Student: The target is MORN repeat-containing protein 5 from Emiliania huxleyi: GERNEAGEAEGRGVCRYPDGAVYDGEWKADKKEGRGVYRFADGVVDSCFYKQSAPVGEGVRWLADGQRAWRLRNWHRVEEISLEEARQTAERLGLPLPSPLPGA

The starting binder is an antibody Fv: VH: QVQLVQSGAEVKKPGASVKVSCKGSGYIPTELPIHWVRQAPGQRLEWIGEIFPKFGLTKYNQKFKGRVTLTVDISASTAYMELSSLRSEDTAVYYCARDDEETHPGVIAIWGQGTLVTVSS VL: DVVMTQSPLSLPVTPGEPASISCRSSQSLVDSYGNTFLNWYLQKPGQSPQLLIYGVSYRYSGVPDRFSGSGSGTDFTLKISRVEAEDVGVYYCMQDLEFPYTFGQGTKVEIK

Here is the predicted structure of the unmutated complex.
Amino acid sequence: GERNEAGEAEGRGVCRYPDGAVYDGEWKADKKEGRGVYRFADGVVDSCFYKQSAPVGEGVRWLADGQRAWRLRNWHRVEEISLEEARQTAERLGLPLPSPLPGA
Amino acid sequence: QVQLVQSGAEVKKPGASVKVSCKGSGYIPTELPIHWVRQAPGQRLEWIGEIFPKFGLTKYNQKFKGRVTLTVDISASTAYMELSSLRSEDTAVYYCARDDEETHPGVIAIWGQGTLVTVSS
Amino acid sequence: DVVMTQSPLSLPVTPGEPASISCRSSQSLVDSYGNTFLNWYLQKPGQSPQLLIYGVSYRYSGVPDRFSGSGSGTDFTLKISRVEAEDVGVYYCMQDLEFPYTFGQGTKVEIK
């Protein structure tokens, strides 16, 4: 991914973690910062805002079964929503849609 | 079938620390929070904080900031709450609790049996 | 912090009769999507709290239908349509919209 003058992750990038999870999103000074998609090893996928590598604010979670989604707030599940509502919610919030979606 | 089993009662002197454990009998999902709540004698329930096992992401009630540390050992399915600089007003029953992933996620539903911590001078 | 205020704090009841518990929050518990973050717990004597109602009005699994919740914004009510002896204990409302999460003082329900 992109790097700043100190060689730290900066801008858009992808990181694969030892447990098999993958973050694809924005970075600042080696920390997840801004918008990103986090794919868990078990197939669950989040699209969230990040600050200092912590998910913050509103987000959307697609479950691994490809059938259910949740609206998130500070990483807490708030409301189960349809897949169509999940897409609309992510778009309204300016969050990236995962590609591919779980179960696709 | 999911149960949270907590460590036994503790008696401490003021200024000491206590570490309470909370073991899940089944799978503890890494993306769901484990909460800690206390109840002093005759008082209301008071939320202490939460930890998401994934990343060790924590949120604390500011009342306890600097004195409480929440951790999770995922491989042991065990959460811990450590409270330092104990005072007599910290005498309470301490509960761990979590969401019920199977039925009603997003709300505290499953509670441990509680751990009495007594702080006496 | 969001202050949760219950009334009454003590509620002696006769089995078979209805009971009603009020809870008021110091600020709205409604988020920008219209979801309301108000829950009710029962703590029976010597036991841990147990969830009764979440999201104002939804009964948790296994909770009898004599328990119902209602309200909006800042004013909420738990009703027991016909109190049974097993319903004794302390009832707490709880908000989970804003950190720190907060509970009401509790309403002790006991048999007259």

Where do they meet?

Tutor: The heavy chain faces target residues Phe40, Asp42, Pro55, Trp75 and His76, while the light chain meets Glu58, Arg71, Val78, Glu79 and Arg92. Binder residues carry H: or L: for heavy or light, target residues have no prefix, and numbering is sequential along each chain. Nothing here is measured; every structure and every effect on binding is a model's prediction. Each design is compared with the template, the best one so far.

Student: What does H:proline 105 to arginine do?

Tutor: Computed binding goes up, and this becomes the template. In CDR-H3, the proline only grazes Arg77, whereas the arginine lies against Val78. H:Leu32 and H:Asp100 also gain contacts with Arg77, so the benefit may extend beyond the longer side chain's reach.

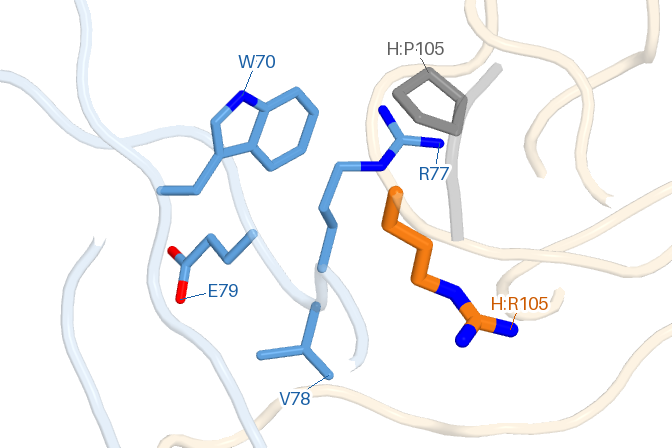
H:proline 105 (gray) to arginine (orange), with target Trp70, Arg77, Val78 and Glu79 (blue), the old binder overlaid on the new pose. Dashes in these pictures mark polar contacts in a single prediction; only those that persist from model to model count as bonds in the text.

Student: And L:leucine 97 to glycine?

Tutor: The modelled interface deteriorates sharply. This CDR-L3 leucine has a backbone hydrogen bond to Arg73, and with glycine no reliable pose emerges. Glycine may leave the loop too flexible.

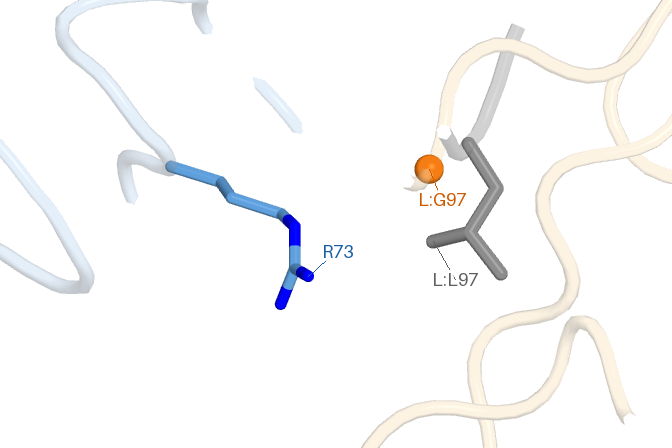
L:leucine 97 to glycine, with target Arg73.

Student: What about H:arginine 105 to asparagine?

Tutor: It underperforms in silico, and its placement is uncertain. Asparagine may be too short to rest on Val78 as arginine does.

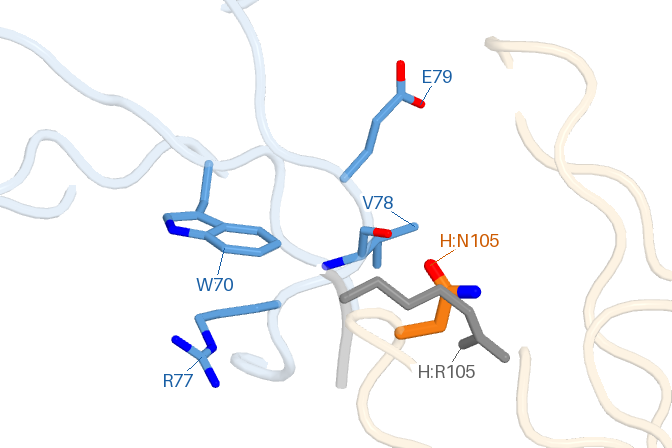
H:arginine 105 to asparagine, with target Trp70, Arg77, Val78 and Glu79.

Student: How does H:glutamate 50 to arginine fare?

Tutor: Computed binding drops steeply, leaving no dependable pose. The CDR-H2 glutamate hydrogen-bonds to His76, and a larger, oppositely charged side chain probably cannot fill that role.

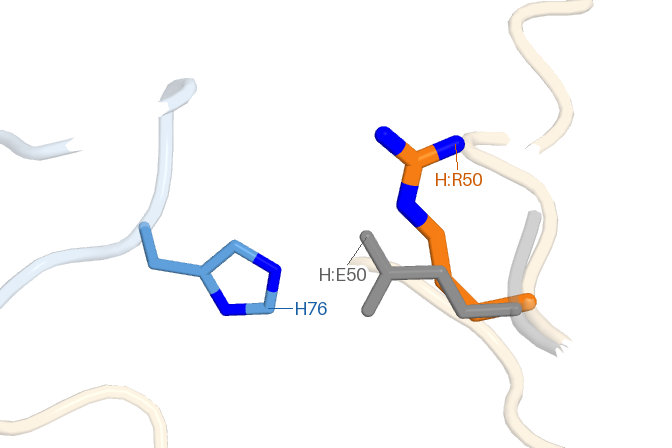
H:glutamate 50 to arginine, overlaid on the template's pose, with target His76.

Student: Suppose H:proline 33 to serine comes with L:tyrosine 33 to lysine?

Tutor: The pair is predicted to be strongly deleterious. In the template, the proline touches His76, while the tyrosine hydrogen-bonds to Glu58 and rests against it and Arg71. The new design cannot be placed reliably, and neither substitution can be blamed alone.

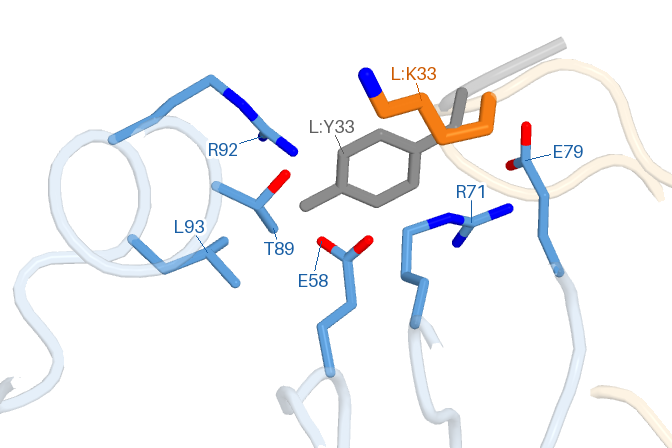
L:tyrosine 33 to lysine, with target residues including Glu58, Arg71 and Arg92.

Student: What of H:arginine 105 to glutamine?

Tutor: The modelled interaction gets much weaker, with no trustworthy pose to compare against arginine's Val78 contact. Glutamine is longer than asparagine yet does no better, so reach alone seems an insufficient explanation.

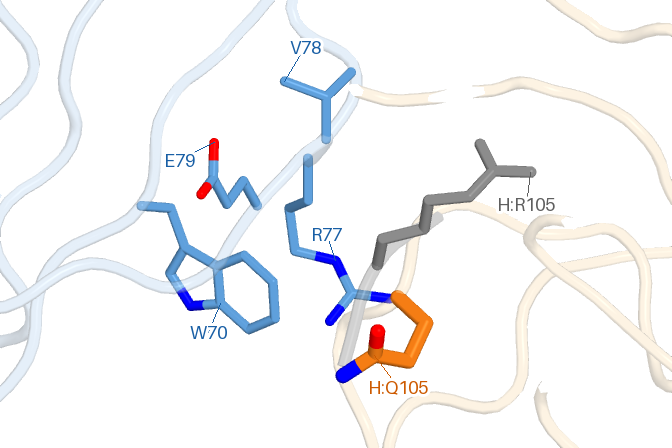
H:arginine 105 to glutamine, overlaid on the template's pose, with target Trp70, Arg77, Val78 and Glu79.

Student: And H:glutamate 31 to histidine?

Tutor: The modelled interface improves greatly, making this the template. In CDR-H1, glutamate hardly reaches Arg61. Histidine settles against Phe40, Val44 and Arg61, with a backbone hydrogen bond to the last. A largely neutral ring plausibly suits this hydrophobic patch beside Asp42 better than an acid does. Elsewhere, H:Phe52 trades His76 for Phe40, and H:Glu101 approaches the like-charged Asp42.

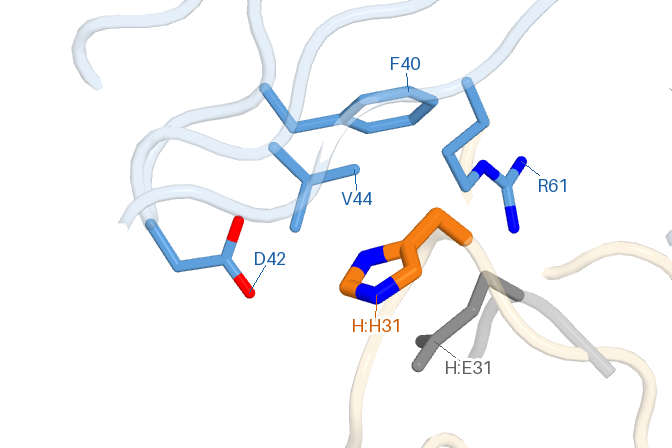
H:glutamate 31 to histidine, with target Phe40, Asp42, Val44 and Arg61.

Student: What happens with H:histidine 104 to lysine?

Tutor: It is predicted to be neutral, so the template stays. The side-chain hydrogen bond to Glu80 disappears, but the backbone bonds with Trp70 and Glu80 persist, suggesting that they matter more here.

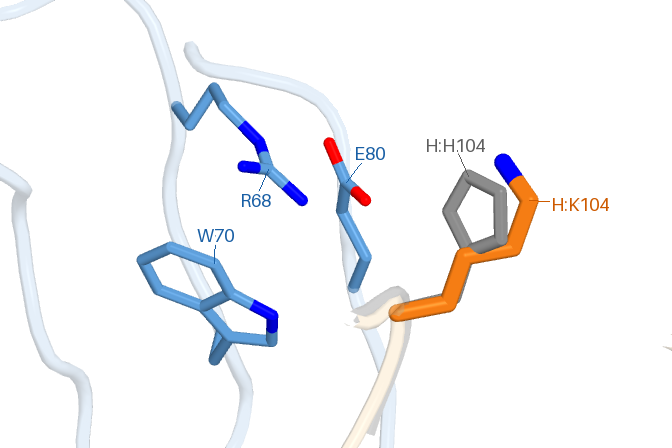
H:histidine 104 to lysine, with target Arg68, Trp70 and Glu80.

Student: How about H:aspartate 99 to tyrosine with L:phenylalanine 37 to leucine?

Tutor: That design underperforms badly in silico. The aspartate's salt bridge with Arg77 gives way to glancing contacts with His76 and Arg77, and the smaller leucine fails to keep phenylalanine's hold on Val78. Either loss, or both, could be responsible.

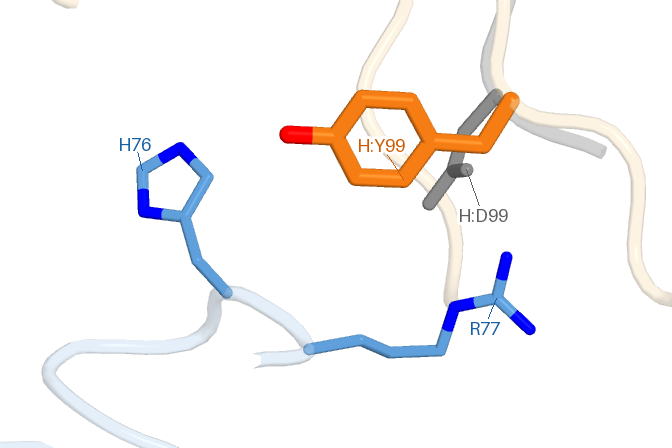
H:aspartate 99 to tyrosine, with target His76 and Arg77.

Student: And L:leucine 97 to isoleucine?

Tutor: Computed binding is about unchanged, and leucine stays. In this template it only brushes Arg73, and isoleucine makes no consistent contact. Together with the glycine result, this suggests that a bulky side chain here mainly supports the loop.

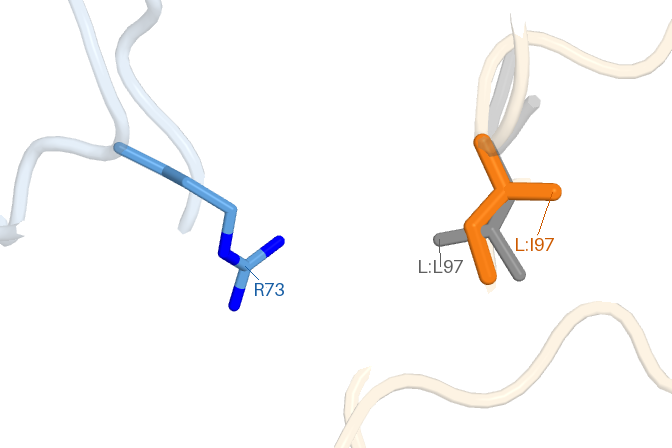
L:leucine 97 to isoleucine, with target Arg73.

Student: What does H:threonine 103 to tyrosine do?

Tutor: The modelled interaction becomes far weaker. Threonine has backbone hydrogen bonds to Trp70 and Arg77, plus a side-chain bond to Arg77. Tyrosine keeps only the backbone bond to Arg77, perhaps because its ring displaces this stretch of CDR-H3.

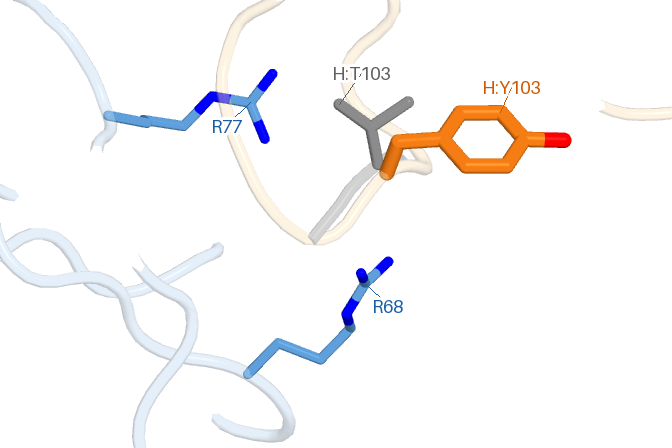
H:threonine 103 to tyrosine, with target Arg68 and Arg77.

Student: And H:threonine 30 to asparagine with H:threonine 103 to asparagine?

Tutor: In silico the pair roughly matches the template, which is kept. Position H:30 stays at the fringe, skimming Phe40 and now Asp19. H:Asn103 loses the side-chain bond to Arg77 but retains the backbone bonds, so compactness may matter more than threonine's hydroxyl.

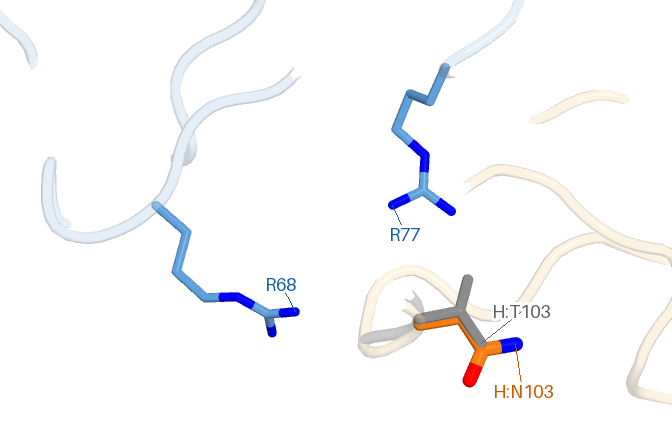
H:threonine 103 to asparagine, with target Arg68 and Arg77.

Student: What about H:histidine 31 to valine with L:asparagine 35 to arginine?

Tutor: Computed binding goes down a long way. Valine loses the Val44 contact and the backbone bond to Arg61. In CDR-L1, arginine replaces a hydrogen bond to Glu79 with a salt bridge, but also brings its positive charge close to Arg71.

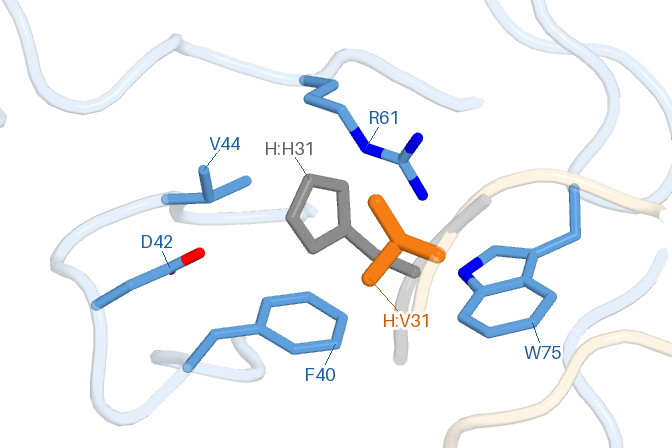
H:histidine 31 to valine, with target Phe40, Asp42, Val44, Arg61 and Trp75.

Student: And H:histidine 31 to valine alone?

Tutor: It is predicted to be deleterious, though less so than the pair. Valine keeps Phe40 and Arg61, backbone bond included, but still misses Val44, probably for lack of reach. The comparison suggests that L:Arg35 adds a cost of its own despite its salt bridge.

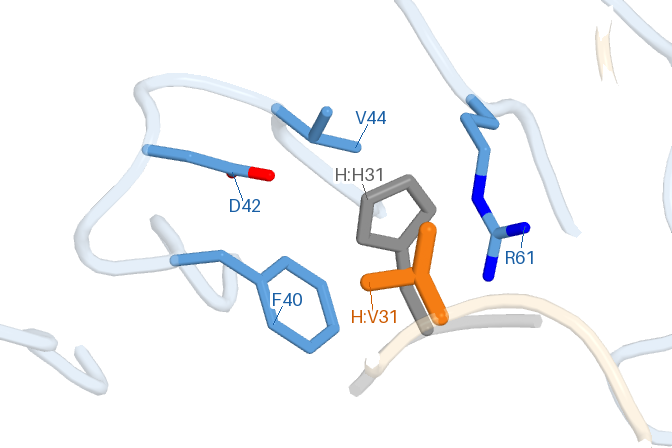
H:histidine 31 to valine, with target Phe40, Asp42, Val44 and Arg61.

Student: How does H:leucine 57 to lysine fare?

Tutor: The modelled interface deteriorates. This CDR-H2 leucine nestles against Ala54, Pro55 and Trp75, while lysine keeps only Trp75. A charged tip seems poorly suited to that nonpolar surface.

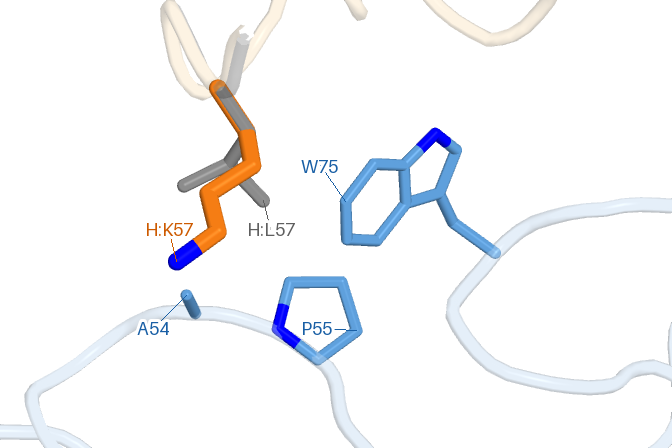
H:leucine 57 to lysine, with target Ala54, Pro55 and Trp75.

Student: What of H:arginine 105 to isoleucine?

Tutor: Computed binding falls heavily, and no convincing pose remains. Hydrophobicity alone apparently cannot replace arginine against Val78. Its length and charge together may matter, but the contacts do not explain why proline supports a pose when isoleucine and the amides do not.

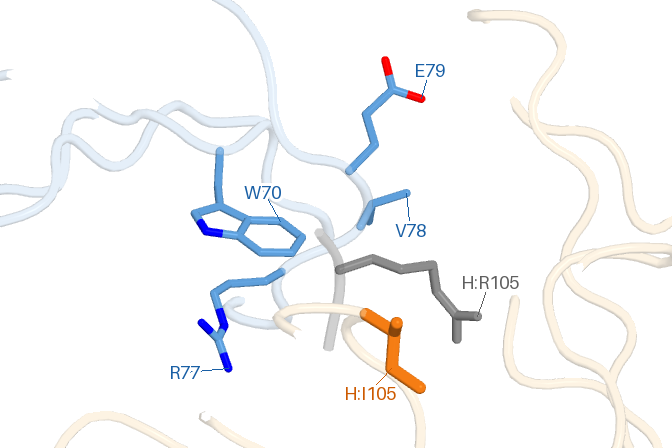
H:arginine 105 to isoleucine, with target Trp70, Arg77, Val78 and Glu79.

Student: And H:proline 33 to leucine with H:lysine 54 to glutamine?

Tutor: This design outperforms the template in silico and replaces it. Leucine lies against Trp75 and His76, which proline only skims in the template. Glutamine swaps lysine's salt bridge with Asp19 for a hydrogen bond, keeping the bond to Tyr38 and the contacts with Tyr38 and Phe40. Fuller packing may explain the gain, but neither substitution is tested alone.

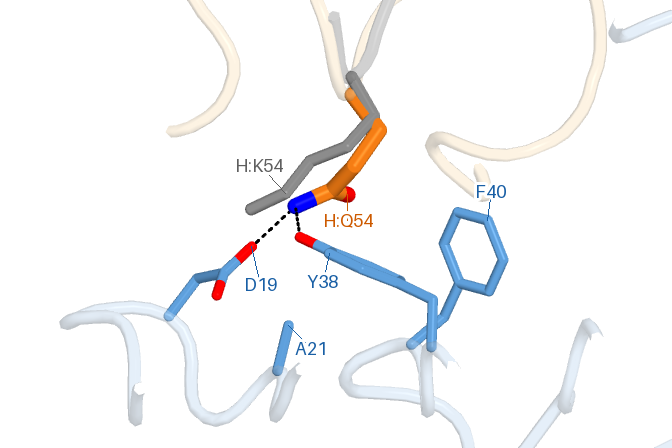
H:lysine 54 to glutamine, with target Asp19, Ala21, Tyr38 and Phe40.

Student: Which design is best overall?

Tutor: That one, carrying H:His31, H:Leu33, H:Gln54 and H:Arg105. Its interface is confidently modelled, and its predicted binding is far stronger than the start's.

Its sequence is: VH: QVQLVQSGAEVKKPGASVKVSCKGSGYIPTHLLIHWVRQAPGQRLEWIGEIFPQFGLTKYNQKFKGRVTLTVDISASTAYMELSSLRSEDTAVYYCARDDEETHRGVIAIWGQGTLVTVSS VL: DVVMTQSPLSLPVTPGEPASISCRSSQSLVDSYGNTFLNWYLQKPGQSPQLLIYGVSYRYSGVPDRFSGSGSGTDFTLKISRVEAEDVGVYYCMQDLEFPYTFGQGTKVEIK

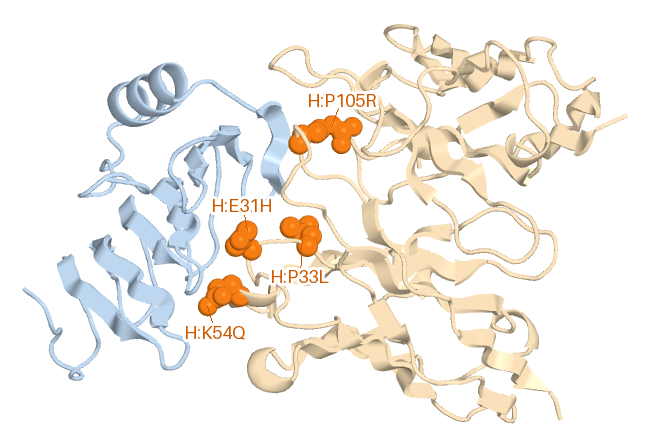
The whole final complex, target pale blue and binder pale orange, with side chains that differ from the start as orange spheres.

Student: So what does this target want from a binder?

Tutor: The predictions favor histidine at H:31 against Phe40, Val44 and Arg61, arginine at H:105 against Val78, and a nonpolar leucine at H:57 beside Ala54 and Trp75. As a pair, they favor leucine at H:33 on Trp75 and His76 with a hydrogen-bonding glutamine at H:54.

They also favor preserving CDR-H3's backbone bonds with Trp70, Arg77 and Glu80, with a compact residue at H:103 and either histidine or lysine at H:104. H:Glu50 is worth keeping opposite His76. So, on the weaker evidence of paired substitutions, are the acid H:Asp99 at Arg77 and the aromatics L:Tyr33 and L:Phe37 at Glu58 and Val78. They disfavor positive charge at H:50, H:57 and probably L:35, a large ring at H:103, and glycine at L:97.